# Editing a nanobody against a Bacillales peptidase M10 domain protein

The target is a peptidase M10 metallopeptidase domain-containing protein from Bacillales.

Target sequence: MKKIVLGLIVTTSLFTGINSVSAHNLPNAGSESKGWKYVGSHWPSTSTKYFEATTDTWESRFKSGASKFRSESGSKFSISEVSVGNTQNFIENYSSSSATWVARRTVYSVSNDHPARWRIQFNSAKSANSWTTVAAHEIGHVFGLDDLYEGYNNKKLMYGYDSGVRYMQSSDKAGFNYIY

Starting nanobody (both chains are numbered sequentially, without an antibody scheme): EVQLVESGGGLVEAGGSLRLSCVASGLGSSNYLRAWFRQVPGQEREFVSHILWRGKSTYYADSVKGRFTISRDNAKNAMYLQMNELKPDDTAVYYCAAVRLPRGWSTSEEFYDFWGQGTQVTVSS

Co-folded model of the target and the binder:
């Protein structure tokens, strides 16, 4: 079973290194048994914009995942493509046969649990049972949910292994509603 | 080592057209934001346009929007600037520039890491 990846939280700026611990975050919210966990950062609102820095195939796969995510959330979230000059957020494809991940979300310049920007990478050297589900899962990281690994969570959108097509369950929604 | 080489500059009458080229080497497999800037002697470099090397998005300064078109040919590792309806105010040295995409984007010259040597465009009245 291939891992759908680690959300890496990286704080970067000209003079900023790794993300610092702060008293203003939502620490340790959620659990495997609750069926959702907080990843330690979340986009400041339920609406985000991105530019596309991929091939047509990966653009299509991401848009499919964004549509799935929006629909299953009851349109709580908005994920909109704009031109490169209008956001710092983007999606890209990356190729690494040695990596264990099929996709990952990175955030930058986190303050008060709010990143200044995010990116999602798709590993074009890997295969997945559903790239639509992978993309929706990574969007889940943008909006603050972490991976789940216990087998009883294996049908939830935020399950961290590739168990096939997964859906936003009531517990995933509970996590998003806690954050937003 | 990344190298950028511009060509296609010259003298043209107002209302005319020119096409600039920028051929790059040493970029490897990374995605880049590639840009055109221009400079009148004694002034800072002014942003003209940028294009994603992988992806469809472009962006233009207001002063050139609708008259200039940025494009690319990935097989030739070339970026182009088609300049139509040229005005005397478009007279400048034109530079191509690049920055690795994970850094983000900006219209400020200091954001870009790699630069060509420039090509002169002169628009006569």
């Amino acid at each position: 079973m291939k891992k759908i990846v680690l959300g890496l939280i990286v704080t970067t700026s000209l003079f900023t290194g790794i993300n610092s611990v702060s008293a203003h975050n939502l620490p340790n919210a959620g659990s495997e048994s609750k069926g959702w966990k907080y990843v330690g950062s979340h986009w400041p609102s339920t609406s985000t914009k991105y530019f596309e820095a991929t091939t047509d195939t990966w653009e299509s796969r991401f848009k499919s995942g964004a549509s799935k995510f929006r629909s299953e959330s009851g349109s709580k979230f908005s994920i909109s493509e704009v031109s490169v000059g209008n956001t710092q957020n983007f999606i890209e494809n990356y190729s690494s046969s040695s990596a264990t991940w099929v996709a990952r979300r990175t955030v930058y310049s986190v303050s008060n649990d709010h990143p200044a920007r995010w990116r999602i990478q798709f590993n074009s050297a890997k295969s997945a049972n559903s790239w639509t589900t992978v993309a929706a899962h990574e969007i889940g990281h943008v909006f603050g949910l972490d991976d789940l690994y216990e087998g009883y969570n294996n049908k939830k959108l935020m399950y961290g292994y590739d168990s096939g097509v997964r859906y936003m369950q009531s517990s995933d929604k509970a996590g998003f509603n806690y954050i937003y | 080592e990344v190298q950028l080489v511009e060509s296609g500059g010259g003298l043209v009458e107002a209302g005319g057209s020119l096409r600039l080229s920028c051929v790059a080497s040493g970029l490897g497999s990374s995605n880049y934001l590639r840009a055109w800037f221009r400079q009148v002697p004694g002034q800072e470099r002014e942003f003209v346009s940028h294009i994603l090397w992988r992806g469809k998005s472009t962006y233009y300064a207001d002063s050139v929007k609708g008259r200039f078109t940025i494009s690319r040919d990935n097989a030739k590792n070339a970026m182009y600037l088609q300049m139509n309806e040229l005005k005397p105010d478009d007279t400048a040295v034109y530079y191509c520039a690049a920055v690795r995409l994970p850094r983000g984007w900006s219209t400020s010259e200091e954001f870009y890491d790699f630069w060509g040597q420039g090509t002169q465009v002169t628009v006569s009245s």

Every structure here is modelled, and every statement about binding is a prediction from those models rather than a measurement.

## L101P and W105F

The first candidate pairs two CDR3 edits, L101P and W105F, and predicted affinity falls. In the parent, L101 lies against target F51 and F90, while W105 covers target V84, G85 and Q88 and hydrogen-bonds to the backbone of V84 and T87. Phenylalanine lacks the indole NH, and proline constrains the loop. Either could matter, but the candidate has no reliable pose. The starting design remains the parent.

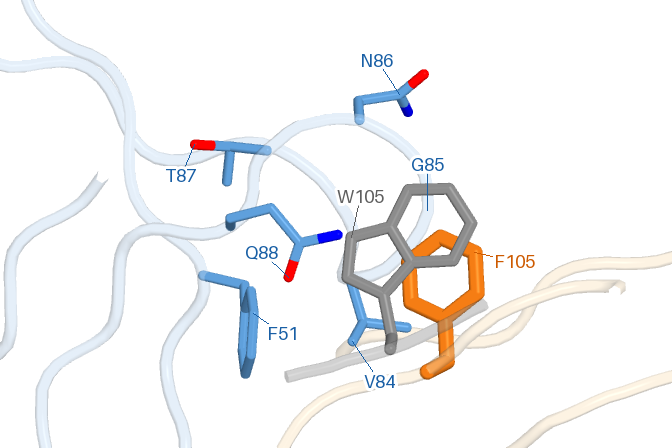
W105F overlaid on the parent's pose near target F51 and V84 to Q88, with the old side chain gray, the new one orange and target residues blue. In every panel, a dashed line is a polar contact in that particular model; a bond that most other predictions lack is treated as absent in the text.

## L101I

L101I is predicted to be harmless. Isoleucine loses leucine's contacts with target F51 and F90, but binder W105 and P102, respectively, pick them up. That may compensate, even though hydrogen bonds from binder N31 to target A53 and from binder P102 to target R117 also disappear. With no gain, leucine stays.

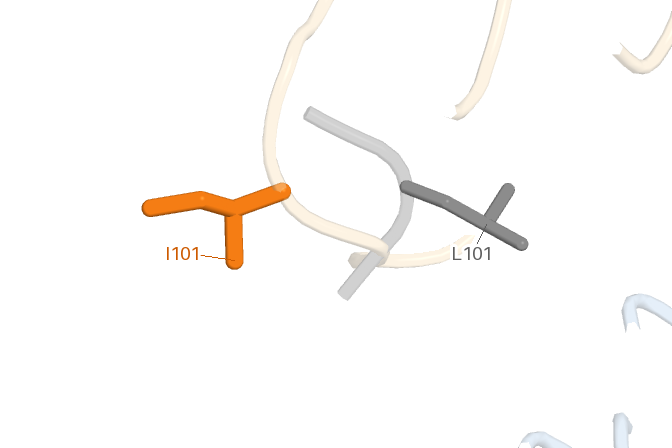
L101I, with the parent overlaid on the new pose and no target residue near enough to draw.

## S57H

With S57H in CDR2, predicted affinity drops. The parent's serine nestles against target S83 and V84 and hydrogen-bonds to the V84 backbone. An imidazole ring may be too bulky there, though the model cannot place this candidate with confidence. The edit is dropped.

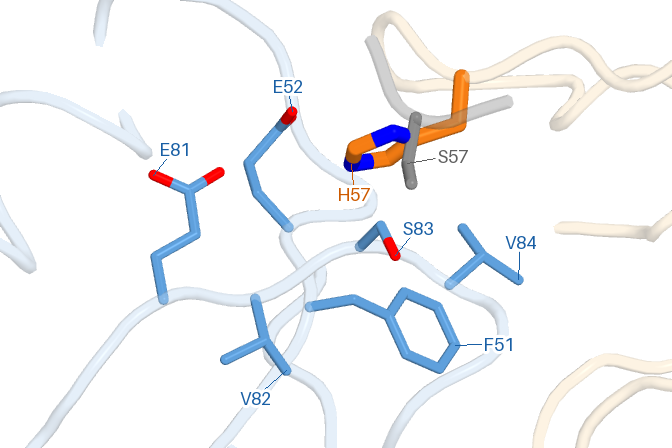
S57H beside target F51, E52 and E81 to V84.

## G104R

G104R in CDR3 leaves predicted affinity about level. Arginine, like glycine, only grazes target Q88 and R117, so its length and charge find no partner. Elsewhere the binder gains packing on target F51, V84 and F90 while losing hydrogen bonds to A53 and T54 and a contact with S83. The parent is unchanged.

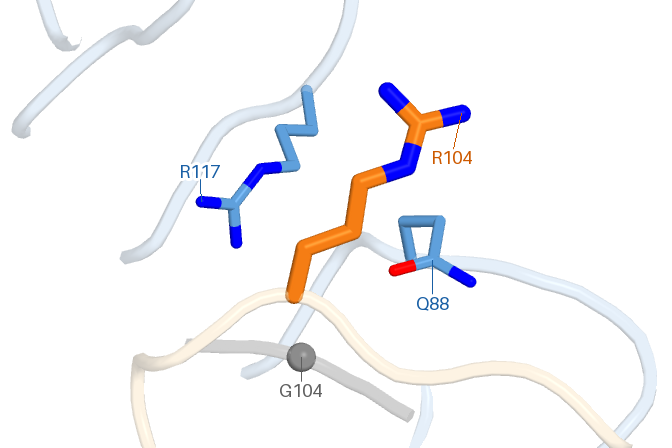
G104R near target Q88 and R117.

## N31P and L52N

Together, N31P in CDR1 and L52N in CDR2 are predicted to be harmful. Binder N31 normally hydrogen-bonds to the target A53 backbone, and binder L52 sits on target F51, A53 and V84. Proline cannot donate that bond, and asparagine is a polar substitute on a greasy patch. No dependable pose emerges, the two effects cannot be separated, and neither edit is kept.

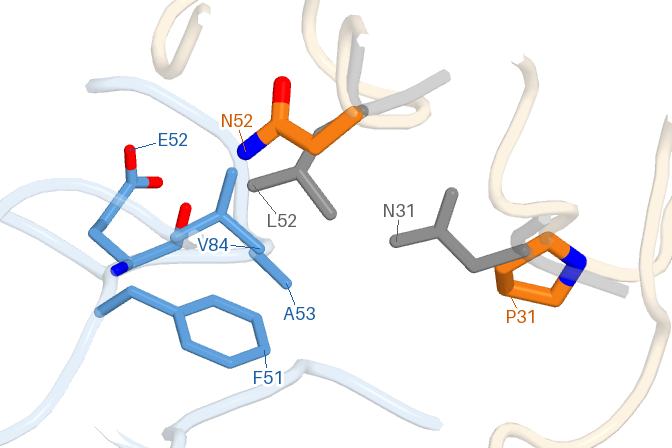
N31P and L52N overlaid on the parent's pose, by target F51, E52, A53 and V84.

## G55V

Predicted affinity falls with G55V in CDR2. The parent's glycine makes a backbone-to-backbone hydrogen bond with target T54. A side chain might crowd that close approach or disfavor the loop's conformation, although the candidate's pose is too uncertain to tell. Glycine stays.

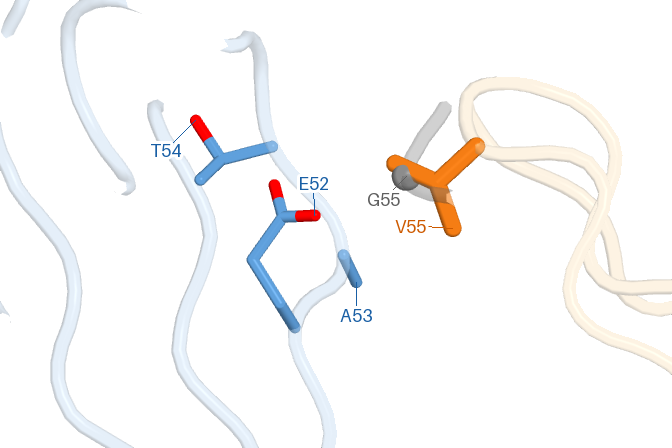
G55V next to target E52, A53 and T54.

## G55L

G55L is also predicted to be harmful, and is discarded. Leucine branches farther from the backbone than valine does, yet again no convincing pose replaces the glycine's pairing with target T54. The trouble therefore seems broader than valine's particular shape.

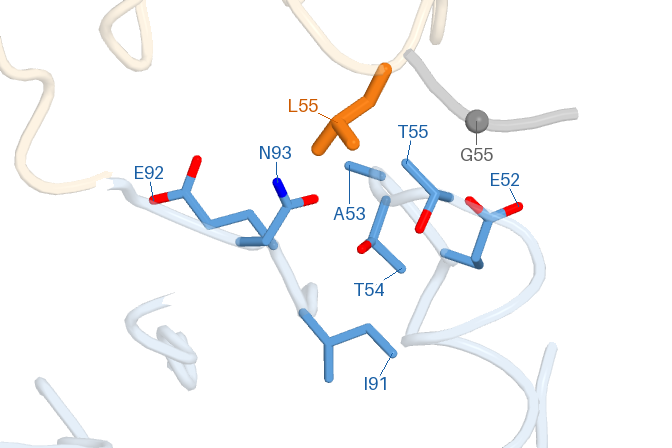
G55L among target E52 to T55 and I91 to N93.

## Y59I

Y59I in CDR2 raises predicted affinity. Tyrosine rests only on target G85, whereas isoleucine reaches both G85 and V84. A compact, branched hydrocarbon plausibly fits this nonpolar stretch of loop better than a phenol ring does. This candidate becomes the parent.

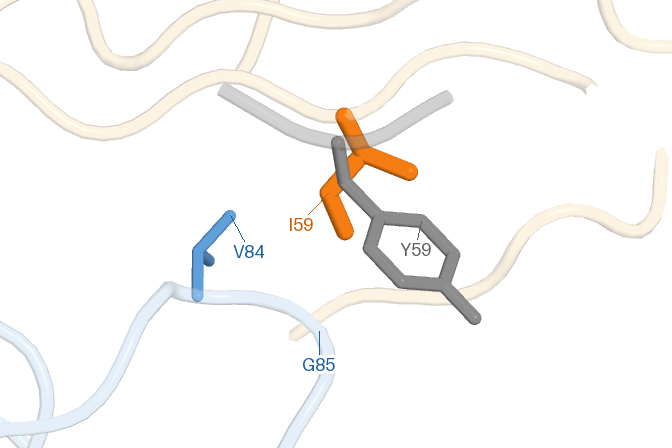
Y59I against target V84 and G85.

## S57T

S57T sends predicted affinity down sharply. Threonine keeps the hydroxyl of a serine that touches target S83 and V84 and bonds to the V84 backbone, yet the complex cannot be modelled with confidence. Taken with histidine, this suggests too little room for even an added methyl. The edit is left behind.

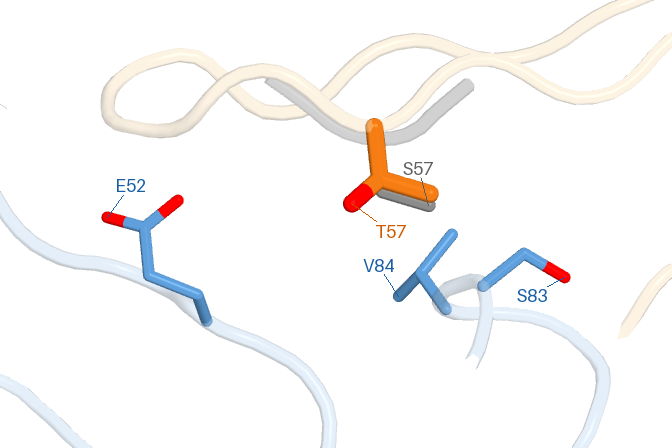
S57T near target E52, S83 and V84.

## N31T and R103S

The combination of N31T and the CDR3 edit R103S lowers predicted affinity. In the current parent, N31 hydrogen-bonds to both the target A53 backbone and target E92; threonine holds neither. Binder S103 gains a backbone hydrogen bond to target R117, which arginine only brushed, and binder P102 gains packing on target F90 and E92. However, binder H50 leaves target V84, and binder L101 leaves target F51 and F90. The losses seem to outweigh the gains, though neither edit can be singled out. The Y59I parent stands.

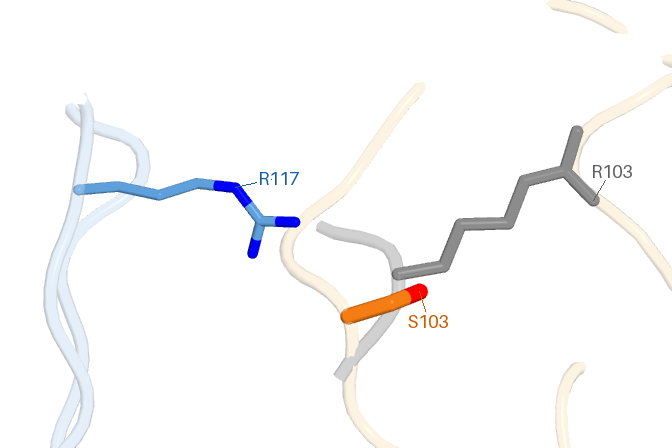
R103S beside target R117.

## G55T

G55T is predicted to be very harmful. Threonine offers a polar alternative to valine and leucine, but it too yields no trustworthy pose where glycine paired with target T54. Having a side chain at all appears to be the problem, so glycine is retained.

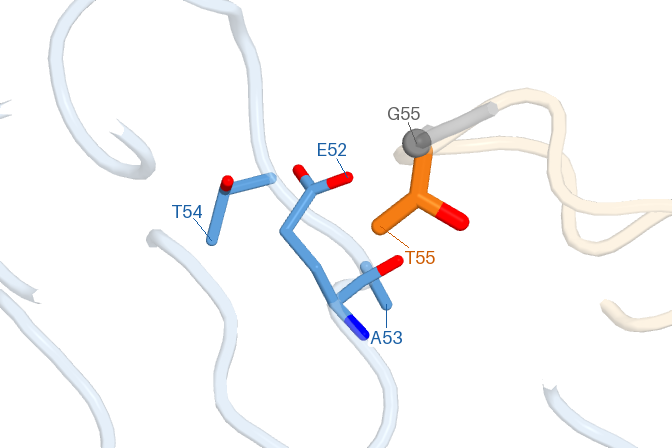
G55T overlaid on the parent's pose, by target E52, A53 and T54.

## P102Q

Predicted affinity rises substantially with P102Q in CDR3. Proline makes a backbone hydrogen bond to target R117 and leans on target R119; glutamine keeps the bond and gives up the packing. The contacts do not explain the gain, though releasing proline's constraint may let the loop settle better. This candidate is the new parent.

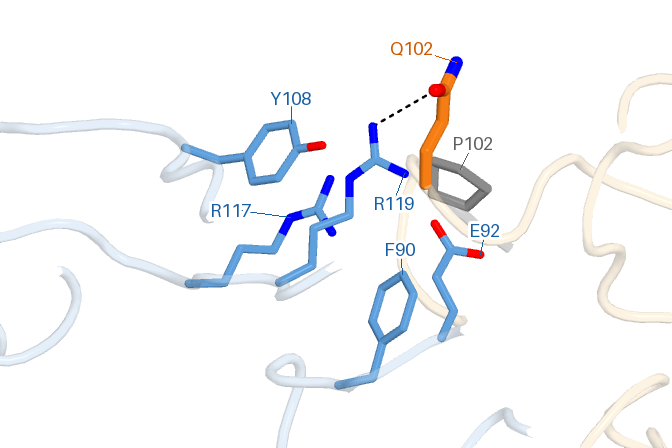
P102Q amid target F90, E92, Y108, R117 and R119.

## N31V

N31V cuts predicted affinity steeply and is rejected. Valine's side chain cannot reproduce the amide's hydrogen bonds to target A53 and E92. The candidate has no secure pose, but the result points to a need for a hydrogen-bond donor here.

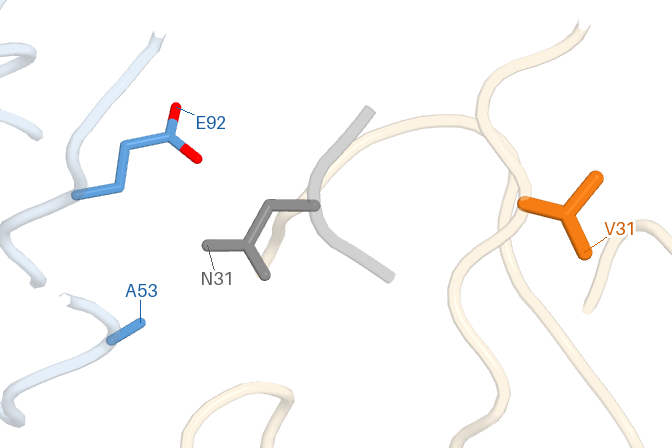
N31V overlaid on the parent's pose, near target A53 and E92.

## S29D and S57G

S29D in CDR1, combined with S57G, is predicted to be helpful. Binder position 29 makes no lasting target contact as either residue. G57 only skims target V84, giving up serine's packing and hydrogen bond, and binder W105 also loses its bond to the V84 backbone. Lost contacts cannot account for a gain. Relief of crowding at 57 would fit the histidine and threonine results, but neither edit is tested alone. Both pass into the new parent.

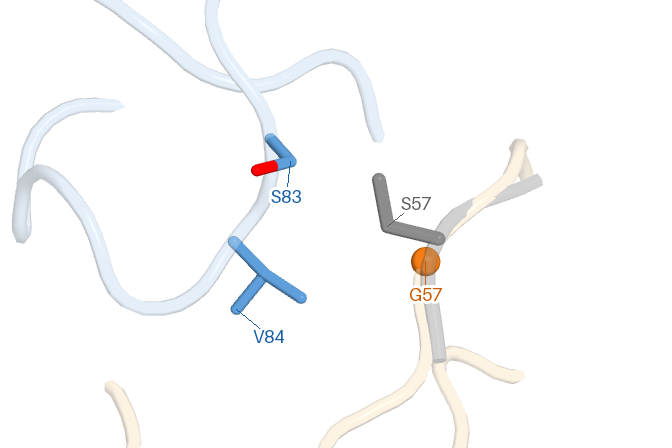
S57G beside target S83 and V84.

## G57S and Q102P

Reverting two positions, with G57S and Q102P, makes predicted affinity fall a long way. Binder S57 and W105 regain their hydrogen bonds to the target V84 backbone, binder P102 again touches target R119, and binder K56 forms a salt bridge with target E59. Meanwhile binder N31 loses target E92, and binder R54 loses its packing on target A53. The earlier P102Q result suggests that proline bears some of the cost, but serine's share is unknown. The parent keeps G57 and Q102.

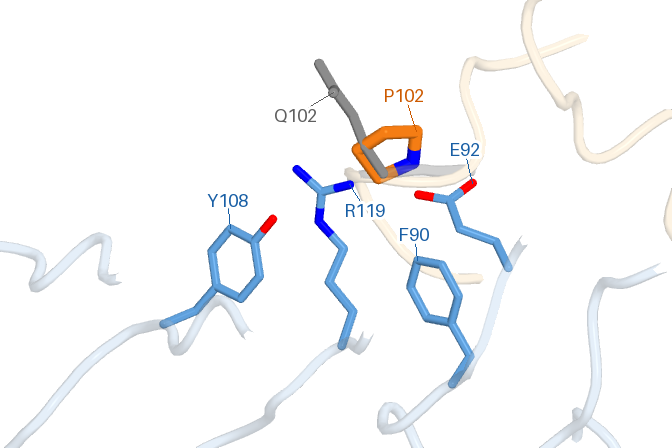
Q102P with target F90, E92, Y108 and R119.

## N31D

N31D is predicted to be strongly harmful. Asparagine hydrogen-bonds to target A53 and E92, whereas aspartate, nearly identical in shape, lacks the donor and puts a negative charge close to E92. Repulsion and lost bonds are the likely causes, and asparagine stays.

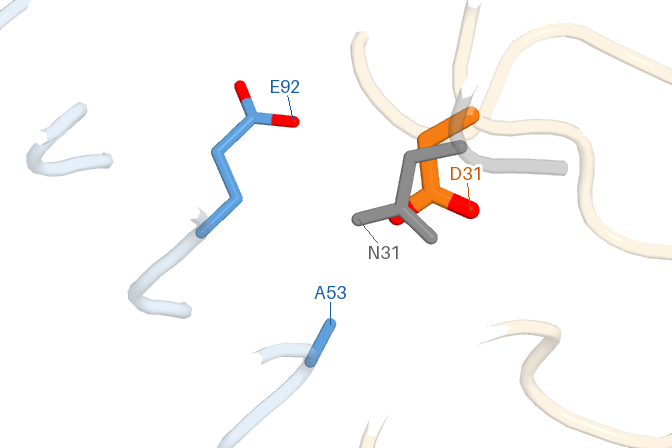
N31D near target A53 and E92.

## The resulting design

The best design carries S29D, S57G, Y59I and P102Q. Its modelled interface is confident, and its predicted affinity is far above that of the start.

Final sequence: EVQLVESGGGLVEAGGSLRLSCVASGLGDSNYLRAWFRQVPGQEREFVSHILWRGKGTIYADSVKGRFTISRDNAKNAMYLQMNELKPDDTAVYYCAAVRLQRGWSTSEEFYDFWGQGTQVTVSS

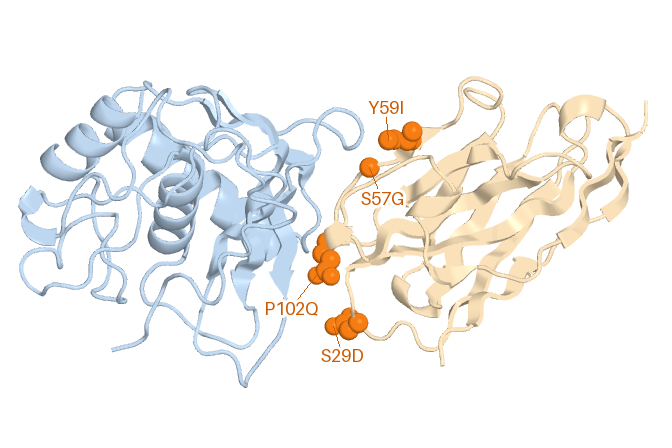
The whole final complex, with the target pale blue, the binder pale orange and side chains that differ from the start as orange spheres.

## What the target wants from a binder

The predictions favor nonpolar cover over target F51, V84, G85 and F90, supplied by binder H50, L52, I59, L101 and W105. Isoleucine is preferred to tyrosine at 59 and tolerated at 101. W105 also hydrogen-bonds to target T87 and Q88, although it and L52 are only ever changed alongside another edit.

Around target A53, T54 and E92, the models favor a neutral amide at binder 31 and glycine at 55, with binder R54 lying on target A53 and T54 and bonding to the N93 backbone. Binder Q102 and R103 reach target R117 through their backbones, and glutamine is much preferred to proline at 102.

Binder position 57 appears to need serine or glycine. The predictions argue against anything larger there, against a side chain at 55, and against a hydrophobic or acidic residue at 31, facing target E92.